Scientist: The target is an acyl carrier protein from Actinomycetes: MNSSQAVPTATTPEAAFEEAVFEEVGGMLHAVLGEYGGVVDAGITMDTRFHDDLDLESIDLVTLGGHLQARYGELVNFAEYLAGLGLEEIIDLTVGQLVEHITGCLRAAEER

The starting antibody Fv is: VH: QITLKESGPTLVKPTQTLTLTCTFSGFSPNLLYTVDSWIRQPPGKALEWLASIYLEVKVYYNPSLKSRLTVTKDTSKNQVVLTMTNMDPVDTATYYCARNKKFAIKYWGQGTLVTVSS VL: DIQMTQSPSSLSTSVGDRVTITCRASQDIDDYLAWYQQKPGKAPKLLIYDGDTLESGVASRFSGSGSGTDFTFTISSLQPEDVATYFCQQNYDASPTFGQGTKLEIK

This is the structural model for those sequences.
Amino acid sequence: MNSSQAVPTATTPEAAFEEAVFEEVGGMLHAVLGEYGGVVDAGITMDTRFHDDLDLESIDLVTLGGHLQARYGELVNFAEYLAGLGLEEIIDLTVGQLVEHITGCLRAAEER
Amino acid sequence: QITLKESGPTLVKPTQTLTLTCTFSGFSPNLLYTVDSWIRQPPGKALEWLASIYLEVKVYYNPSLKSRLTVTKDTSKNQVVLTMTNMDPVDTATYYCARNKKFAIKYWGQGTLVTVSS
Amino acid sequence: DIQMTQSPSSLSTSVGDRVTITCRASQDIDDYLAWYQQKPGKAPKLLIYDGDTLESGVASRFSGSGSGTDFTFTISSLQPEDVATYFCQQNYDASPTFGQGTKLEIK
Repeated sequence: MNSSQAVPTATTPEAAFEEAVFEEVGGMLHAVLGEYGGVVDAGITMDTRFHDDLDLESIDLVTLGGHLQARYGELVNFAEYLAGLGLEEIIDLTVGQLVEHITGCLRAAEER
Repeated sequence: QITLKESGPTLVKPTQTLTLTCTFSGFSPNLLYTVDSWIRQPPGKALEWLASIYLEVKVYYNPSLKSRLTVTKDTSKNQVVLTMTNMDPVDTATYYCARNKKFAIKYWGQGTLVTVSS
Repeated sequence: DIQMTQSPSSLSTSVGDRVTITCRASQDIDDYLAWYQQKPGKAPKLLIYDGDTLESGVASRFSGSGSGTDFTFTISSLQPEDVATYFCQQNYDASPTFGQGTKLEIK
């Protein structure tokens, strides 16, 4: 398959799955942000940074981890994911990086 | 044993709303990487894709029917629900639910015939 | 959306004959095409995916070829149990579409 010749604007099944994960994570983030002060819908994107763009602190990430555990169970361990990152990677972490990680975890479970 | 089972009414009057439920059995509870679809087939005619739900939230609909369709999923009940409004006799068809494996629709329910008639 | 045009719409041939069915996509879909067999009163059964890959447990007399817009499905030697309707389906995008089907009969 030659994916470099055409990048269609139409949604492939793989991209549709990633968009589904993004929407689920987005819902969790709105719940976390609403819980801590009703953050306005700023148009969360794959490039949105947890720290710099959403002002999330460590306690907010623990809350997000709770939502992730409730939804994805043992297939996704957010604390373990963060523990594998260096400090600068955590500070610069984007919604898209988390979405890509979750997508990979869910895909790996299907292959078993 | 993997099974998909469609349930709901088999006779619907014109203008009524159809609600069909697909119940999944036999899949691993750890399988969350799922794409589930509703597909219909009028008697003697081609298959027509209605909608697909990715995970629990992202739904893609057949554009010609989008205003009439709603698909929801409850993973805790292993159910996907189709709602189709304003039914008409031309909507008479066998309705299937289905689930992908990798790149193809692999698992199909047995289908349920829905007749729309006065 | 992506239109799938299948031909012929029906075909009658003898046991042992080679059967060829074609499917044309309205745009380049690479190799994202599946073939299904459907017997009366039954749900479709997946035979071939990715244009040419045989699904597990499917008889080797079934094959597929093609990419881009033109695809071919072949039964190398028709058997009595192959009487069915055959459909192609694209899964290039998240809005899959089906060919209209080919009804295959013996004699």

Colleague: Everything we say about structures and binding comes from computational prediction, not measurement.

Scientist: Numbering each chain sequentially, with target residues unprefixed, what does H:Asn30→Ser do in CDR-H1?

Colleague: The asparagine grazes the target's Glu74, Leu75 and Ala109. Predicted binding is essentially unchanged. Serine grazes only Leu75, so those marginal contacts probably contribute little.

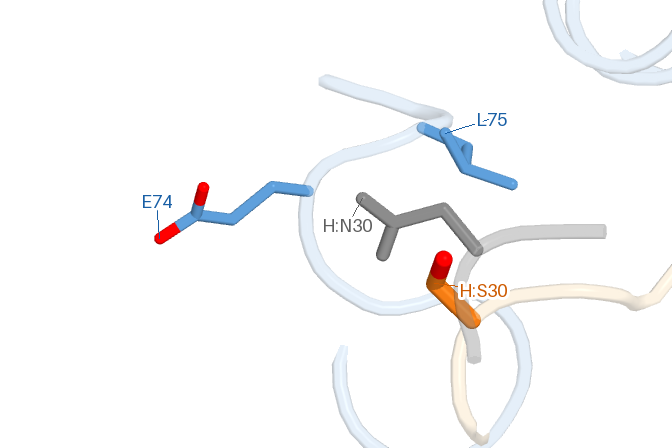
H:Asn30→Ser near Glu74 and Leu75, with the old side chain gray, the new one orange and target residues blue. Only one of the repeated predictions is pictured each time, with dashes for its possible hydrogen bonds; the discussion ignores those that don't recur across predictions.

Scientist: And H:Thr34→Glu, in the same loop?

Colleague: The threonine just reaches Phe17. The modelled interaction holds steady. Glutamate is equally peripheral, while H:Lys102 gains contact with Glu110 and H:Tyr33 loses its hydrogen bond to Arg107.

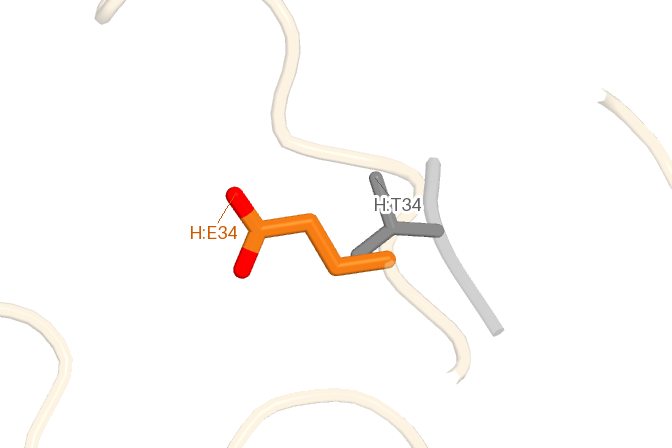
The site of H:Thr34→Glu.

Scientist: What about H:Tyr54→Ile in CDR-H2?

Colleague: The tyrosine rests against Pro13, Ala16 and Phe17 on a target helix. This mutant is a far poorer predicted binder. It has no reliable modelled placement, but isoleucine plausibly cannot cover that nonpolar patch as a ring does.

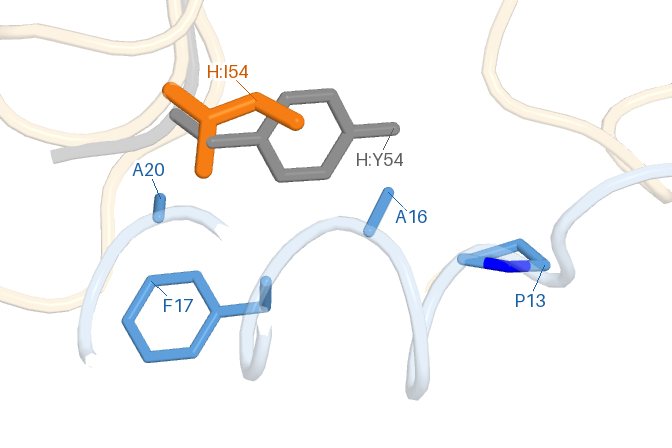
H:Tyr54→Ile with Pro13, Ala16, Phe17 and Ala20.

Scientist: And H:Tyr54→Arg?

Colleague: Replacing the same ring on that patch is predicted to destabilize the complex greatly. Again the binding geometry is uncertain. A flexible, charged side chain probably suits this hydrophobic surface poorly.

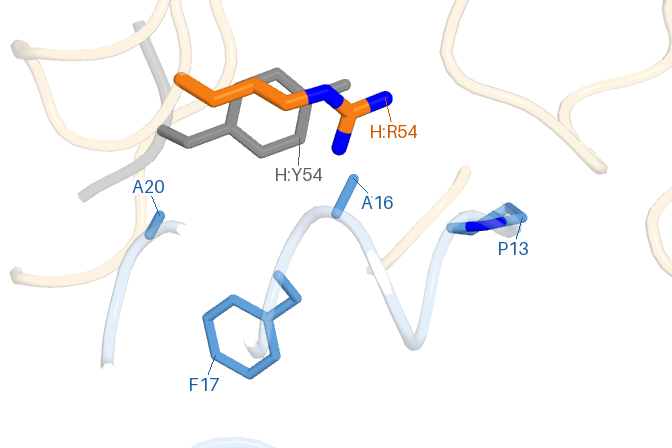
H:Tyr54→Arg with Pro13, Ala16, Phe17 and Ala20.

Scientist: What happens with L:Asp93→Gly in CDR-L3?

Colleague: The aspartate contacts Ala10 in a target loop. Predicted affinity stays level. Glycine skims Ala10 through Pro13, and H:Lys58 gains a salt bridge to Glu19. The aspartate seems dispensable.

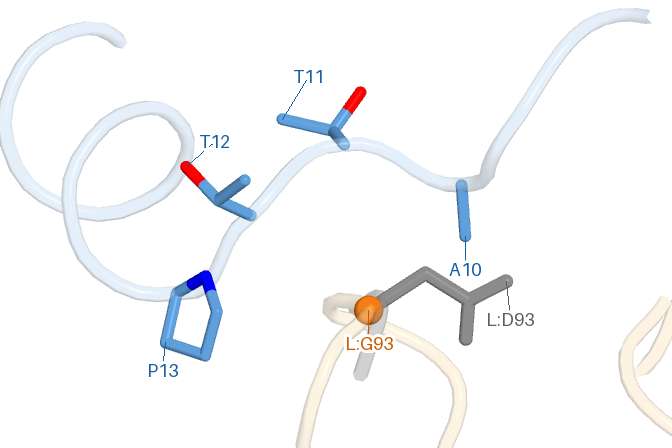
L:Asp93→Gly beside Ala10, Thr11, Thr12 and Pro13.

Scientist: How does H:Glu56→Trp fare in CDR-H2?

Colleague: The glutamate lies against Arg71 and makes a backbone hydrogen bond to Glu24, despite their like charges. The modelled interaction hardly changes. Tryptophan keeps both contacts. Any relief of repulsion may be offset by H:Val57 losing its packing against Glu24.

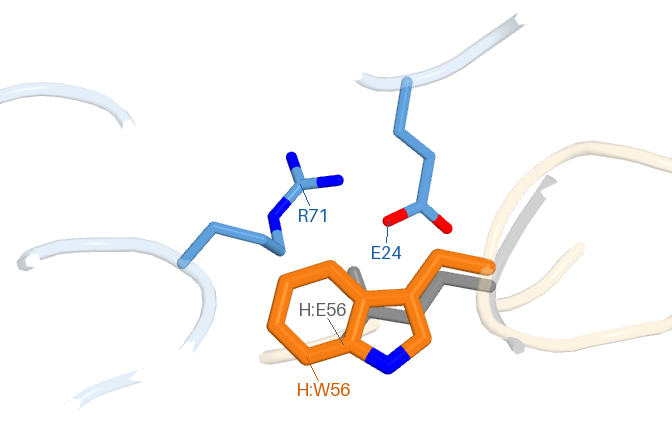
H:Glu56→Trp with Glu24 and Arg71.

Scientist: What about H:Asn30→Tyr?

Colleague: The asparagine has only its faint contacts with Glu74, Leu75 and Ala109. This is a comparable predicted binder. Even tyrosine merely brushes Leu75 and Ala109, consistent with a position at the rim.

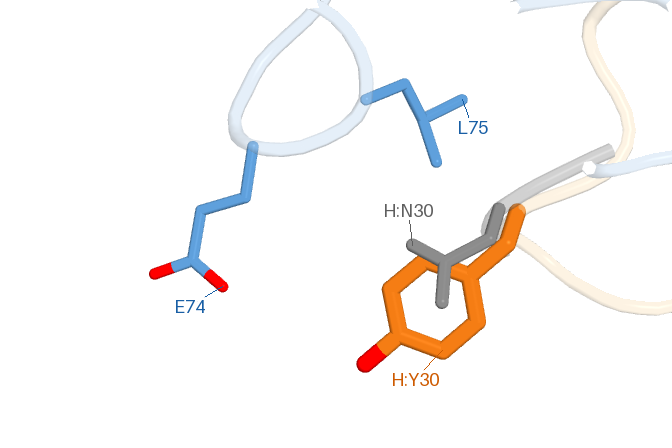
H:Asn30→Tyr near Glu74 and Leu75.

Scientist: And L:Tyr92→Trp in CDR-L3?

Colleague: The tyrosine lightly touches Thr12 and Pro13. The substitution is predicted to be neutral. Tryptophan touches the same pair, so one aromatic apparently stands in for another.

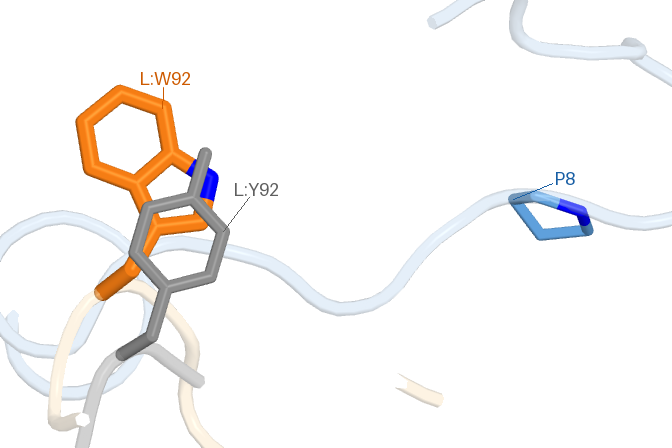
L:Tyr92→Trp near Pro8.

Scientist: What does H:Lys58→Tyr do in CDR-H2?

Colleague: The lysine lies along Ala20 and forms a salt bridge with Glu23. Predicted stability is about the same. Tyrosine covers Glu19, Ala20 and Glu23, so packing may compensate for the lost charge pair.

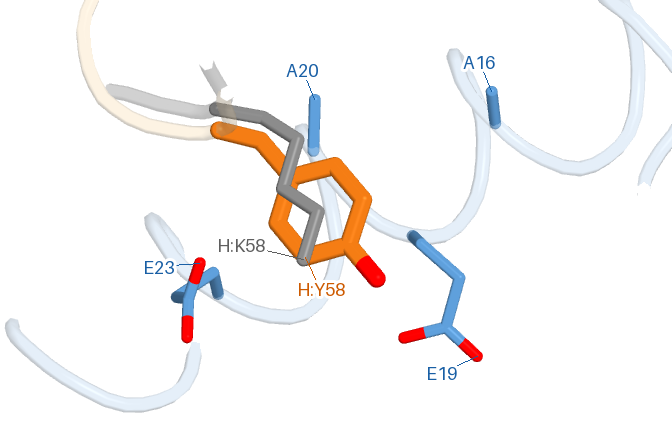
H:Lys58→Tyr with Ala16, Glu19, Ala20 and Glu23.

Scientist: And H:Tyr33→Val in CDR-H1?

Colleague: The tyrosine contacts Phe17, Leu106, Arg107 and Glu110, hydrogen bonding to Arg107. The mutant is predicted to bind more tightly and replaces the starting design as the reference. Valine keeps only the hydrophobic partners, Phe17 and Leu106. Elsewhere some packing is lost, but H:Lys58 pairs with Glu19 and H:Lys102 settles against Glu110. A compact side chain may let the loops seat better.

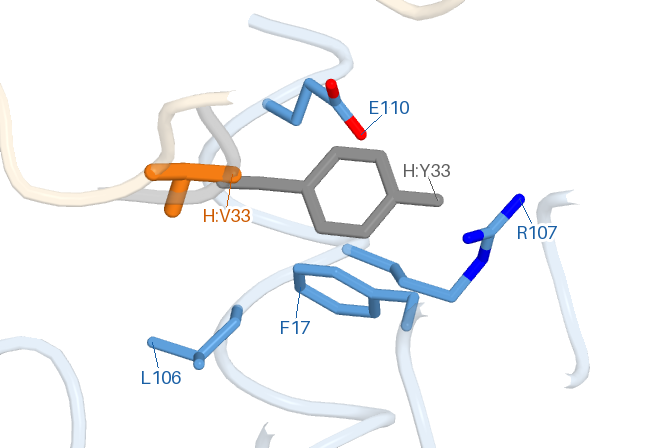
H:Tyr33→Val among Phe17, Leu106, Arg107 and Glu110.

Scientist: On that reference, what about L:Ala94→Phe in CDR-L3?

Colleague: The alanine shares a backbone-to-backbone hydrogen bond with Thr11. Predicted binding scarcely moves. Phenylalanine keeps the bond and adds packing with Ala10 and Thr11, suggesting the backbone matters more than the side chain.

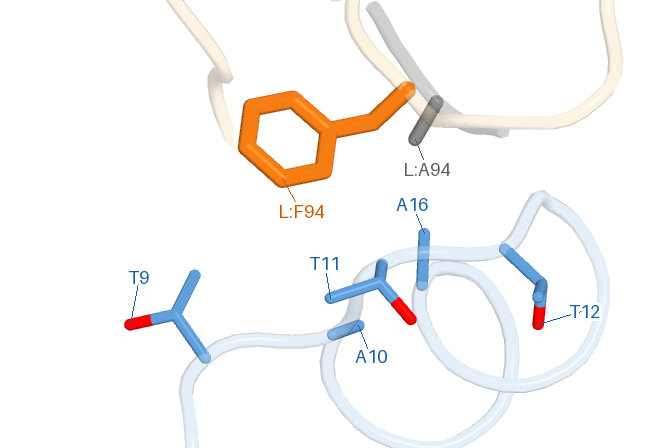
L:Ala94→Phe beside Thr9, Ala10, Thr11, Thr12 and Ala16.

Scientist: How about H:Val57→Thr in CDR-H2?

Colleague: In this reference, the valine leans on Glu23. The modelled interaction gets weaker. Threonine only skims Ala20, Glu23 and Glu24. The shapes are similar, so exchanging a methyl for a hydroxyl probably costs nonpolar packing.

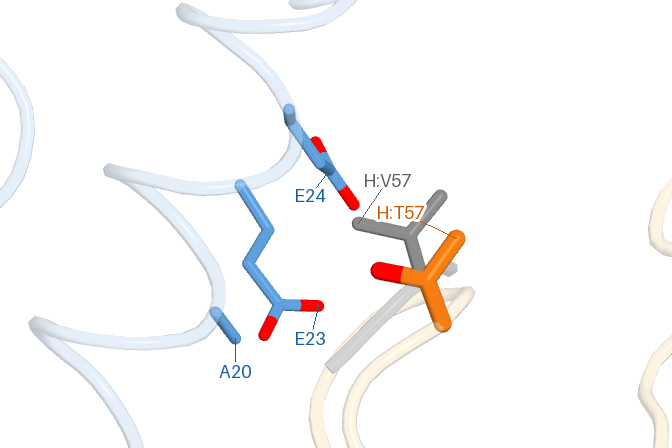
H:Val57→Thr with Ala20, Glu23 and Glu24.

Scientist: And H:Lys58→Val?

Colleague: The lysine now contacts Ala20 and forms salt bridges with both Glu19 and Glu23. The substitution is predicted to stabilize the complex and joins H:Val33 in the reference. Valine contacts all three without salt bridges. H:Val35, H:Tyr54 and H:Val57 gain packing on the same helix, though H:Leu32 loses Tyr72 and Leu75. Since tyrosine makes no difference here, the benefit probably comes from a smaller residue's closer fit rather than charge removal alone.

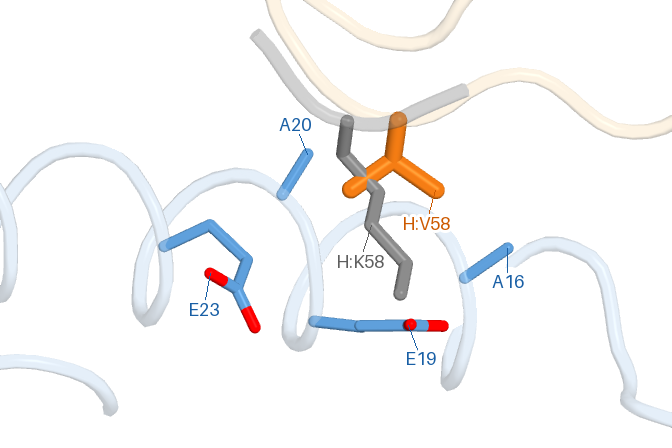
H:Lys58→Val with Ala16, Glu19, Ala20 and Glu23.

Scientist: What happens with L:Tyr92→Val?

Colleague: The tyrosine grazes Thr11, Thr12 and Pro13. This mutant is predicted to bind much more weakly. Valine still grazes the latter two, and H:Val57 loses Ala20, which hardly explains so large an effect. Because tryptophan is tolerated, a ring may support the loop's shape.

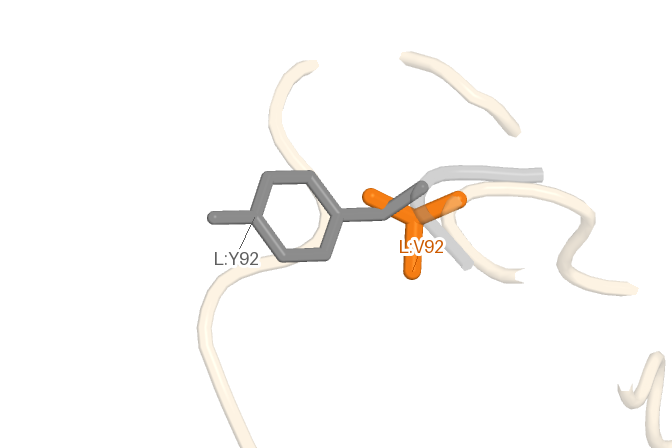
The site of L:Tyr92→Val.

Scientist: And next door, L:Asn91→Met?

Colleague: The asparagine just reaches Pro13. The modelled interaction gets far weaker. Methionine makes the same slight contact, while H:Val35 loses Phe17, H:Lys102 loses Glu111 and H:Leu32 regains Tyr72. The effect may be indirect, through positioning of the heavy-chain loops.

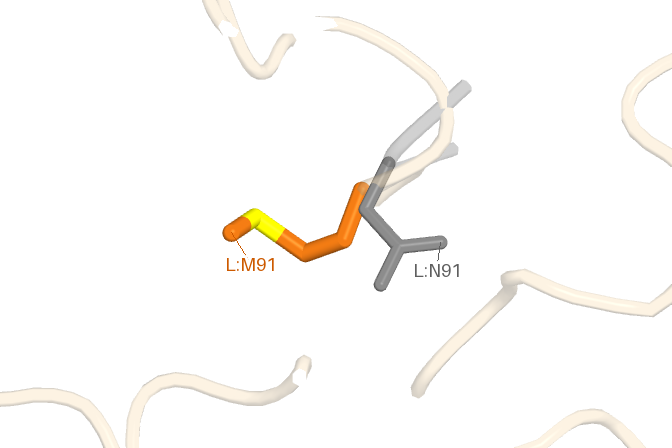
The site of L:Asn91→Met.

Scientist: What does H:Asn30→Lys do?

Colleague: Here the asparagine brushes only Glu74. Predicted affinity matches the reference. Lysine skims Leu75 and forms no salt bridge with Glu74, again suggesting a permissive edge position.

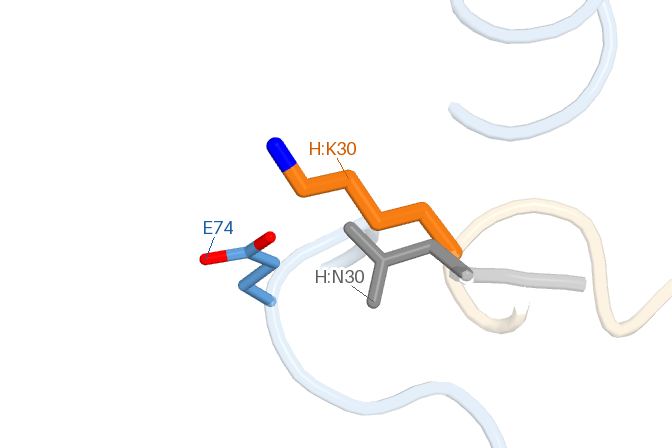
H:Asn30→Lys near Glu74.

Scientist: How does H:Val33→Ile fare?

Colleague: The valine now sits against Tyr72 and Leu106. The result is a much poorer predicted binder. Isoleucine meets Phe17, Leu106 and Glu110, while H:Val35 loses Phe17 and H:Val57 loses Ala20 and Glu24. One extra carbon may be enough to disturb the fit along that helix.

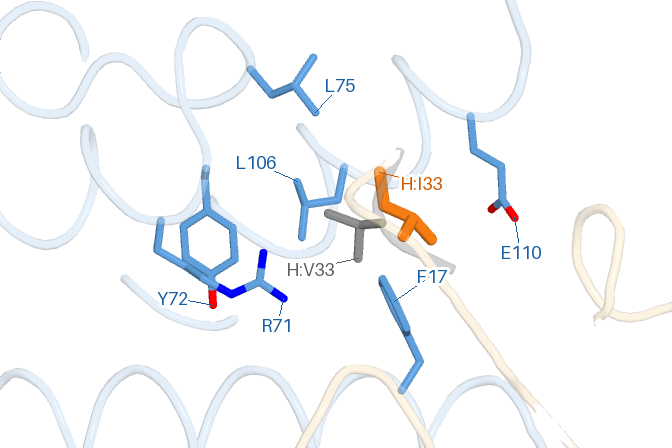
H:Val33→Ile among Phe17, Arg71, Tyr72, Leu75, Leu106 and Glu110.

Scientist: And H:Asn100→Leu in CDR-H3?

Colleague: The asparagine makes marginal contact with Glu110. The modelled interaction gets stronger, and this mutant becomes the reference. Leucine's contact is equally slight, while H:Val33 gains Leu75 and H:Lys102 loses Glu111. The contacts don't explain the gain, though leucine may help organize the loop.

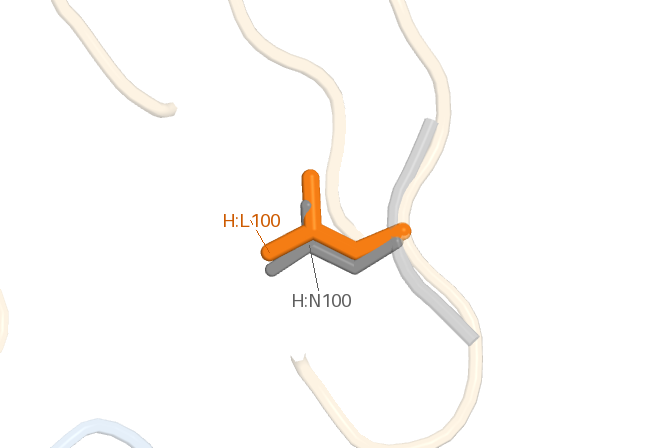
The site of H:Asn100→Leu.

Scientist: Which design is best overall?

Colleague: The one carrying H:Tyr33→Val, H:Lys58→Val and H:Asn100→Leu. It is a far better predicted binder than the start, with a confidently modelled interface: VH: QITLKESGPTLVKPTQTLTLTCTFSGFSPNLLVTVDSWIRQPPGKALEWLASIYLEVVVYYNPSLKSRLTVTKDTSKNQVVLTMTNMDPVDTATYYCARLKKFAIKYWGQGTLVTVSS VL: DIQMTQSPSSLSTSVGDRVTITCRASQDIDDYLAWYQQKPGKAPKLLIYDGDTLESGVASRFSGSGSGTDFTFTISSLQPEDVATYFCQQNYDASPTFGQGTKLEIK

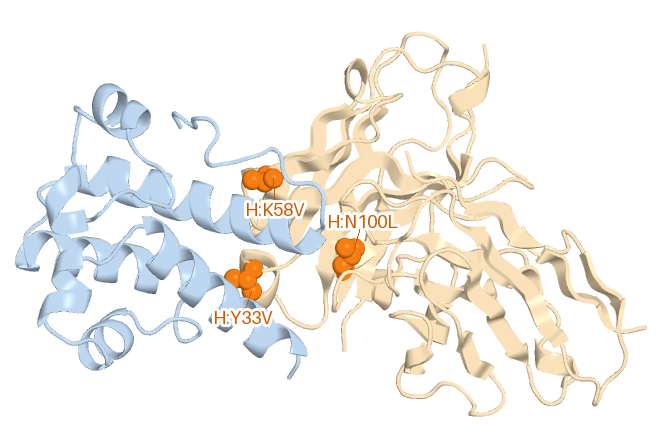
The final complex, with the target pale blue, the binder pale orange and side chains that differ from the start as orange spheres.

Scientist: So what does this target want from a binder?

Colleague: The predictions favor close nonpolar packing along the helical stretch from Pro13 to Glu24, despite its acidic residues. Aromatic H:Tyr54 and H:Phe103 surround Phe17 together with H:Val35 and H:Leu55, while compact H:Val57 and H:Val58 meet Ala20. Small, hydrophobic H:Val33 suits Leu75 and Leu106. Hydrogen bonds link H:Tyr60 to Glu19, and backbone bonds link H:Leu32 to Arg71, H:Glu56 to Glu24, H:Lys102 to Glu110 and L:Ala94 to Thr11.

Behind these contacts, the predictions favor H:Leu100, L:Asn91 and an aromatic at L:92, while H:30 tolerates varied side chains. They argue against removing the ring at H:54 or L:92, enlarging H:Val33, making H:Val57 polar or putting methionine at L:91.